Interviewer: The target is a DUF2835 domain-containing protein from a Gammaproteobacteria bacterium.

Target sequence: MNSEFHFSLDIDREDYLRYYSGDAKSVQVRANQGLIVEFPASALKSHVTYSGIQGNFVIKFDENNKLLALDKY

Starting nanobody, numbered sequentially: QVQLQESGGGSVQAGGSLKLSCAASGRTLSTYAIGWFRQAPGQDREFVATILNEEFRLYADSVKGRFTISRDNAKNTGYLQMNSLKPEDTAVYYCAAGRRPTGRRGPDFDYWGQGTQVTVSS

Designer: Every structure and binding outcome here is computed, not measured.

Interviewer: The first candidate is R57F, in CDR2. The binder's R57 lies against target E38, forming a salt bridge and a backbone hydrogen bond. True or false: it would outperform the starting design in binding.

Designer: False, they are predicted to tie, so R57 stays. Phenylalanine keeps the backbone bond and packing but gives up the salt bridge, which suggests that charge pair is dispensable. The binder's R104 also loses a hydrogen bond to target Q33.

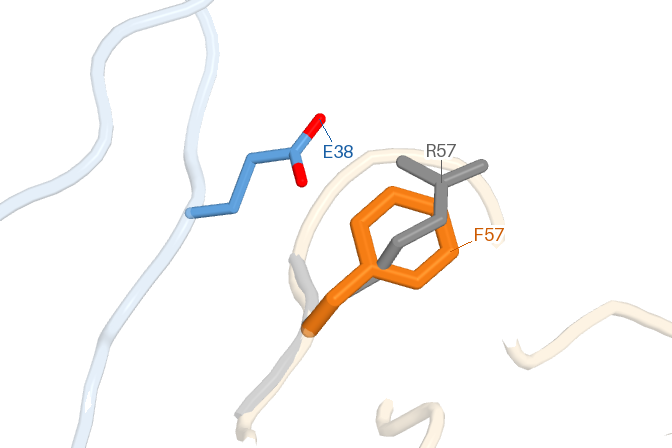
R57F beside target E38, with the old side chain gray, the new one orange and target residues blue. In every panel, a dashed line is a polar contact in that particular model; the text follows the consensus of the predictions, so the two can differ.

Interviewer: The binder's F56, also in CDR2, nestles among target F39, P40, I59, F61 and L67. Does binding get worse or better with F56Y?

Designer: Better, the predictions say, and this becomes the baseline. Tyrosine touches the same residues, while the binder's R104 leaves target Q33. An aromatic ring suits this hydrophobic patch, but the contacts don't explain why the hydroxyl helps.

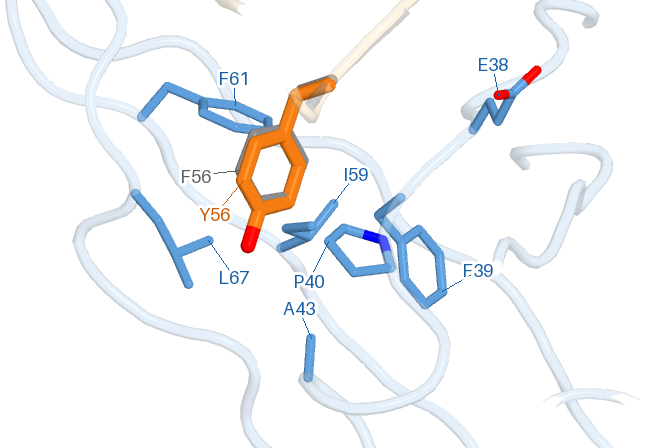
F56Y with target F39, P40, I59, F61 and L67.

Interviewer: In CDR1, A33 only grazes target N65. Assuming A33T were built, would it beat the baseline?

Designer: Probably not; they are predicted to be even, and alanine stays. Threonine gains a hydrogen bond to target N65, perhaps merely replacing bonds to water.

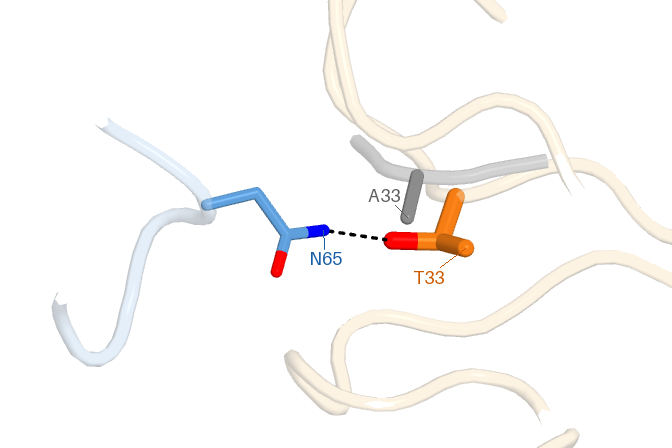
A33T beside target N65.

Interviewer: Y59, in CDR2, pairs its backbone with that of target I36. Is Y59D worth it?

Designer: No, binding is predicted to fall sharply, and no reliable bound structure emerges. Aspartate could make the same backbone bond, so the side chain probably matters. The ring may support the pairing, and a negative charge may sit poorly near target E38.

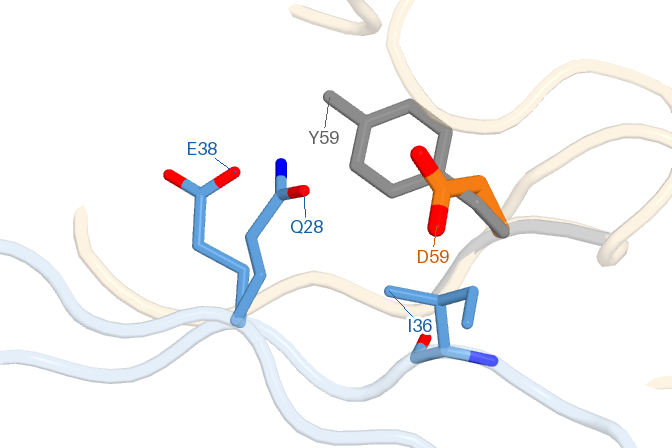
Y59D laid onto the earlier pose, with target Q28, I36 and E38.

Interviewer: Next is Y56F/L58Y/G106V/P107E. Y56 occupies the hydrophobic patch, L58 rests on target F5 and V37, and the CDR3 residues G106 and P107 make no lasting contact. True or false: this would outperform the baseline.

Designer: False, it is predicted to do far worse, with no dependable pose. Tyrosine might crowd the leucine's site, or CDR3 might change shape, but no single mutation can be blamed.

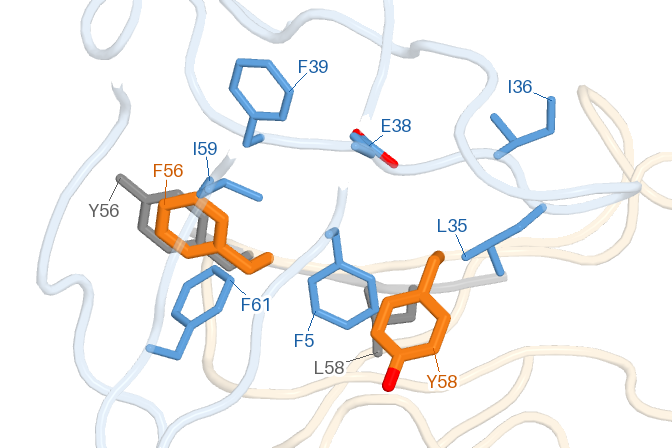
Y56F and L58Y with target F5, L35, I36, F39 and F61.

Interviewer: R105, in CDR3, has no consistent contact with the target. Does binding get worse or better with R105M?

Designer: Much worse, most likely; the modelled complex becomes uncertain. The contacts offer no explanation, though arginine may help the loop hold its shape.

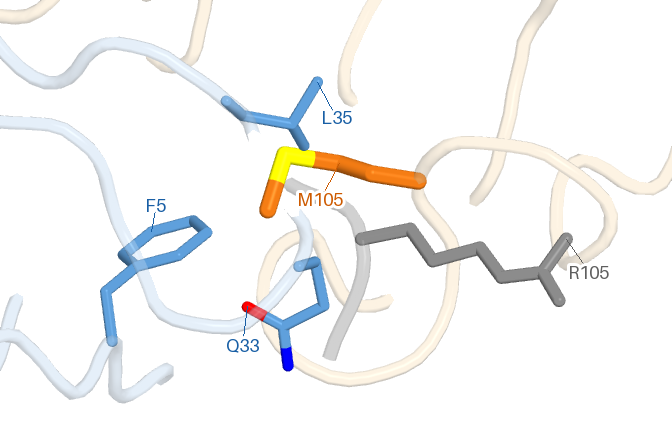
R105M with target F5, Q33 and L35.

Interviewer: Consider L52V/N53E/Y59S/P107V. In CDR2, L52 leans on target F61 and N65, N53 hydrogen-bonds to the target N65 backbone, and Y59 pairs with target I36. P107 has no steady partner. If built, would this beat the baseline?

Designer: Probably not; it is predicted to fall far short, without a convincing pose. Shrinking two side chains and adding a negative charge could each contribute, but their effects can't be separated.

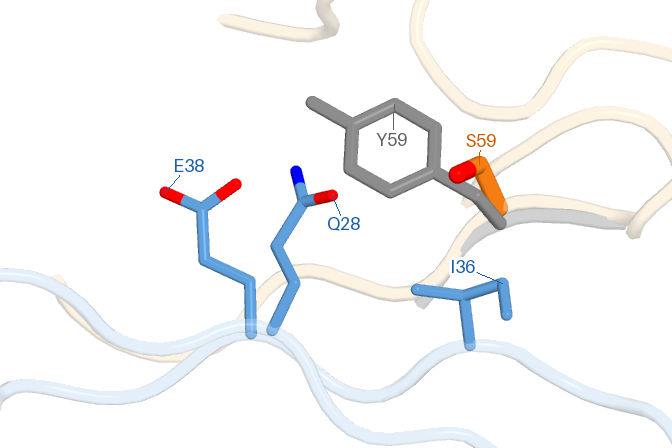
Y59S laid onto the earlier pose, with target Q28, I36 and E38.

Interviewer: What about N53H/Y56H/Y59H/P101V? The first three residues meet target N65, the hydrophobic patch and target I36, respectively, while P101 in CDR3 touches target E63. Worth it?

Designer: No, a steep drop in binding is predicted, and the binder can't be placed with confidence. Histidine is smaller and less hydrophobic than tyrosine, so it may substitute poorly, though any of these mutations could be responsible.

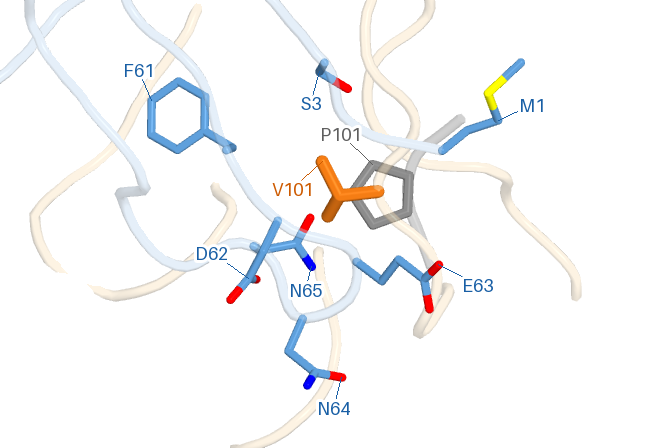
P101V laid onto the earlier pose, with target M1, S3, F61 and E63.

Interviewer: Now N53D alone, changing the asparagine that bonds to the target N65 backbone. True or false: it would outperform the baseline.

Designer: False, it is predicted to underperform badly, with no trustworthy pose. Aspartate has nearly the same shape, so its negative charge is the likely problem, particularly if it faces a backbone carbonyl.

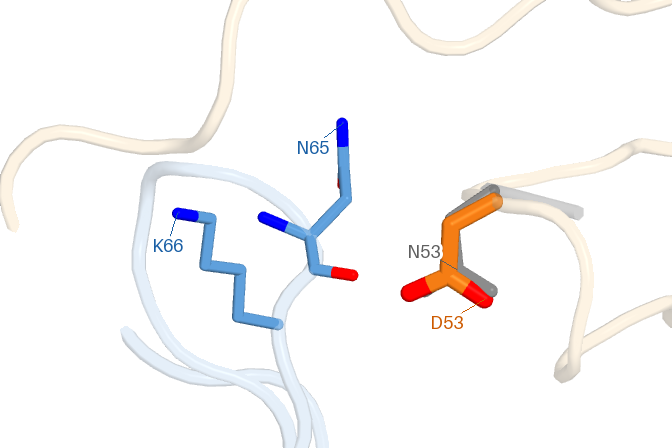
N53D laid onto the earlier pose, with target N65 and K66.

Interviewer: Back to R57, with its salt bridge and backbone bond to target E38. Does binding get worse or better with R57E?

Designer: Far worse in the predictions, which find no convincing complex. Since neutral phenylalanine is tolerated, repulsion between the two glutamates is a likelier cause than the missing salt bridge.

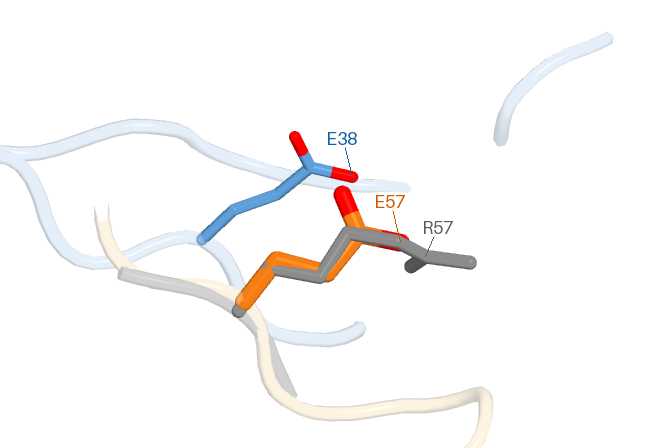
R57E laid onto the earlier pose, beside target E38.

Interviewer: Take Y32F/E54N/R100K/R104Y. Y32 in CDR1 skims target N65, and R104 in CDR3 skims target F5. E54 in CDR2 and R100 in CDR3 make no regular contact. Would this candidate beat the baseline?

Designer: Yes, according to the predictions, and all four mutations carry forward. Y104 settles against target F5 and L35, the binder's F32 and K100 brush target N65, and its N54 stays free. P101 gains contacts with target M1 and N2. An aromatic ring plausibly suits that nonpolar surface better than arginine, but the credit belongs to the set.

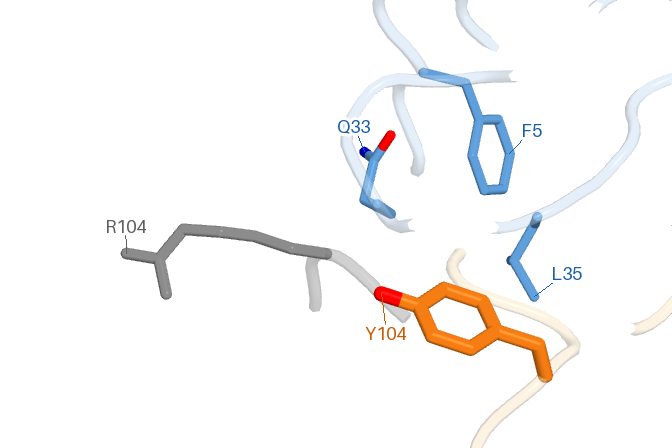
R104Y with target F5, Q33 and L35, the old binder laid onto the new pose.

Interviewer: R99, in CDR3, lightly touches target E63, N64 and N65. Is R99Y worth it?

Designer: No, a large loss of binding is predicted, with no clear pose. A flexible, positive side chain may suit this polar, acidic loop better than a ring, although such faint contacts leave the cause uncertain.

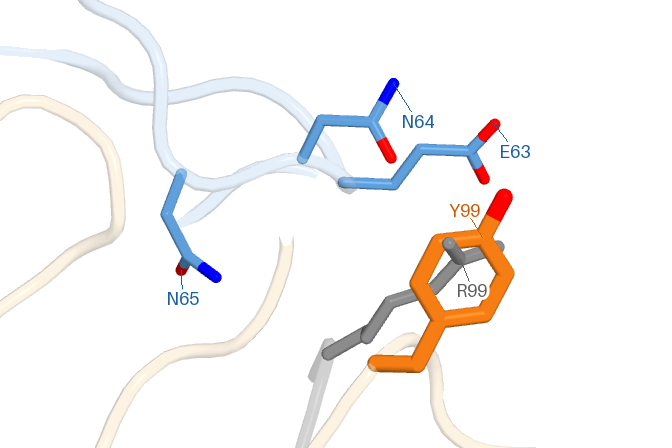
R99Y laid onto the earlier pose, with target E63, N64 and N65.

Interviewer: G103, also in CDR3, has no stable contact. True or false: G103P would outperform the baseline.

Designer: True, by prediction, and it becomes the baseline. Proline itself only grazes target N65, but its neighbor T102 now hydrogen-bonds to target S3 and packs against target S3 and F5. Meanwhile P101 lets go of target N2 and S3, and Y56 of target I59. Proline restricts the backbone, so it may hold the loop where threonine can engage.

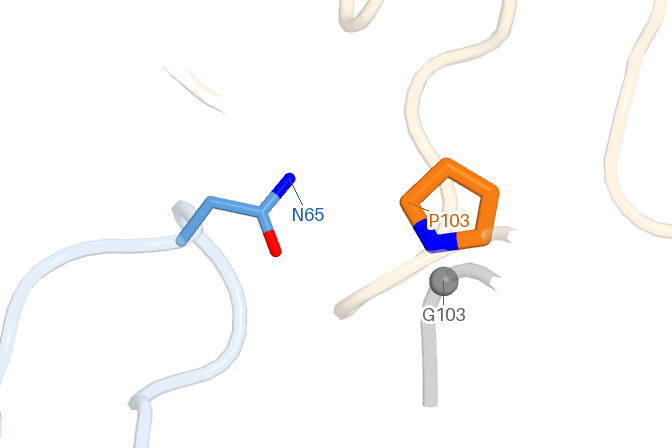
G103P beside target N65.

Interviewer: Y56 now touches target F39, P40, F61 and L67. Does binding get worse or better with Y56F alone?

Designer: Much worse, the predictions indicate. Phenylalanine keeps target F39 and F61 but trades P40 and L67 for V37 and I59. The hydroxyl may help position the ring, although no hydrogen bond from it is apparent. Both directions of this swap favor tyrosine.

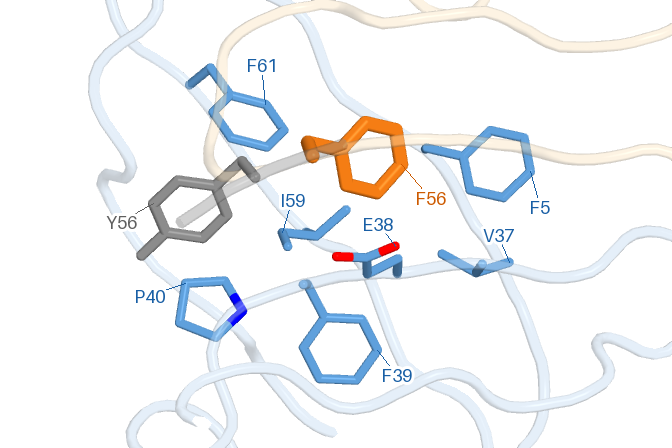
Y56F with target V37, F39, P40, I59 and F61.

Interviewer: In this baseline, N53 makes only glancing contact with target N65. Assuming N53L were built, would it come out ahead?

Designer: Probably not; predicted binding is about equal, so asparagine stays. Leucine rests against target K66. The amide seems dispensable by this stage, which fits the idea that aspartate's trouble is its charge.

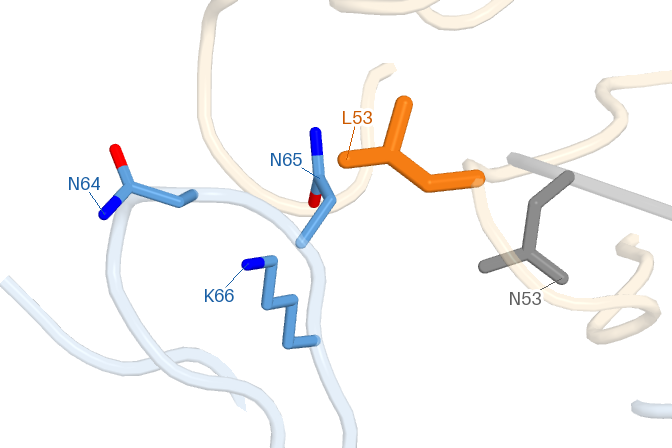
N53L with target N64, N65 and K66.

Interviewer: P103 just brushes target N65. Is P103E worth it?

Designer: Probably not; binding is predicted to fall. Glutamate skims target F5, T102 loses its hold on target S3, and the framework's F47 leaves target L35. Y56 regains target I59 and R99 makes a backbone hydrogen bond to target N65, apparently without compensating. This again suggests proline works by shaping the loop.

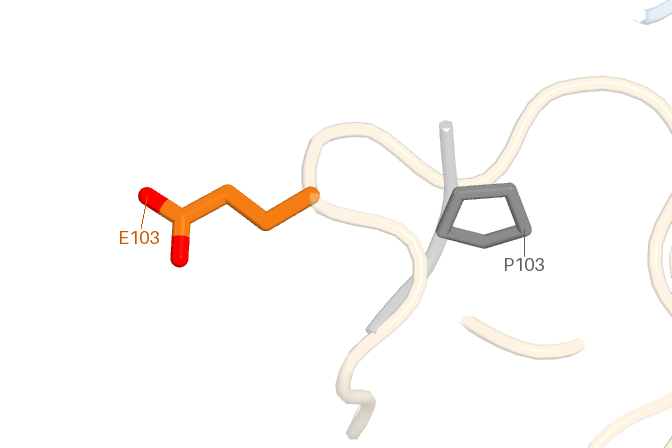
P103E with the old binder laid onto the new pose and no target residue close enough to draw.

Interviewer: Next, A33D/E55G/Y56F/P107E. A33 grazes target N65, E55 in CDR2 lies on target P40, Y56 sits in the hydrophobic patch, and P107 makes no lasting contact. True or false: this would outperform the baseline.

Designer: False, it is predicted to be far weaker. G55 loses target P40, F56 exchanges target L67 for I59, and E107 finds no partner. D33 and N54 gain hydrogen bonds to target N65, and P101 gains one to target S3, but T102 leaves target S3 and F5. Y56F alone is predicted to be very costly, so it could account for much of this.

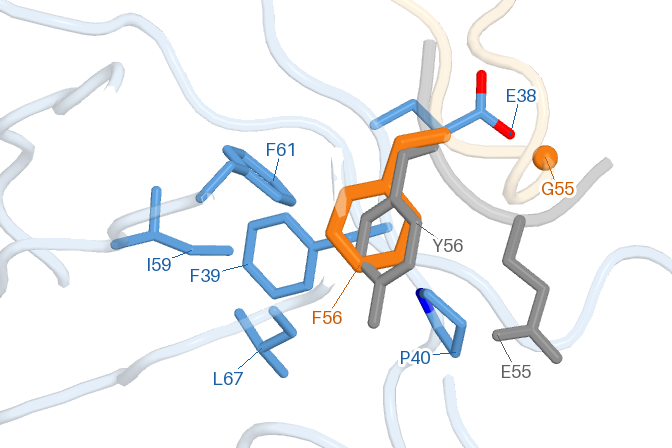
Y56F and E55G with target F39, P40, I59, F61 and L67.

Interviewer: L58, in CDR2, sits against target F5 and V37. Does binding get worse or better with L58V?

Designer: Worse, most likely, so leucine stays. Valine keeps target F5 but touches L35 instead of V37. T102 loses target S3 and F5, while Y56 picks up target I59 and P101 picks up target S3. Leucine's longer reach may fill this space better and help seat CDR3.

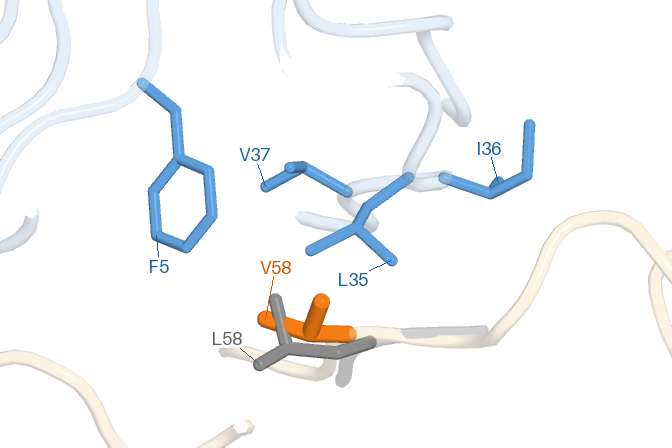
L58V with target F5, L35, I36 and V37.

Interviewer: Which design is best overall?

Designer: The one carrying Y32F/E54N/F56Y/R100K/G103P/R104Y. It has a confidently modelled interface and is predicted to bind far better than the start.

Its sequence is: QVQLQESGGGSVQAGGSLKLSCAASGRTLSTFAIGWFRQAPGQDREFVATILNNEYRLYADSVKGRFTISRDNAKNTGYLQMNSLKPEDTAVYYCAAGRKPTPYRGPDFDYWGQGTQVTVSS

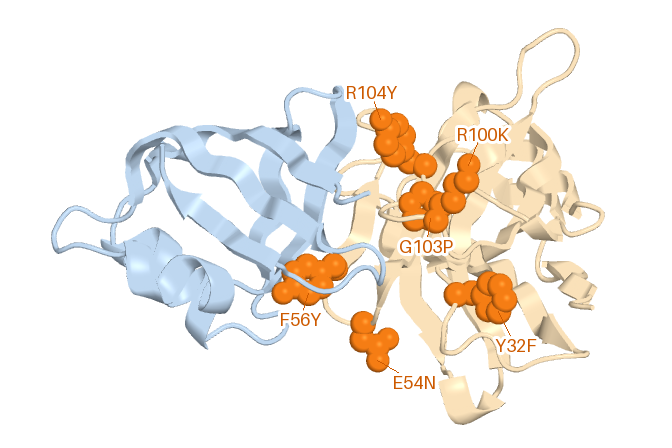
The final complex, with the target pale blue, the binder pale orange and side chains that differ from the start as orange spheres.

Interviewer: What does this target want from a binder?

Designer: The predictions favor a CDR2 that pairs its backbone with the target's strand, through R57 to target E38 and Y59 to target I36. Position 57 accepts arginine or phenylalanine, and 59 is best left as tyrosine. Around that pairing they favor hydrophobic packing: tyrosine at 56 against target F39, P40, F61 and L67, leucine at 58 against target F5 and V37, and L52 against target F61. The framework adds F47 on target L35, K64 on target I36, and a salt bridge from D61 to target R30.

In CDR3 they favor proline at 103, with T102 reaching target S3, F5 and F61, P101 on target M1 and E63, and Y104 on target L35, though that tyrosine's benefit is never isolated.

They argue against acidic residues at binder positions 53, 57, 59 and 103, phenylalanine at 56 and valine at 58. They also favor keeping the binder's R99 and R105, since replacing either is predicted to be costly despite how little they touch the target.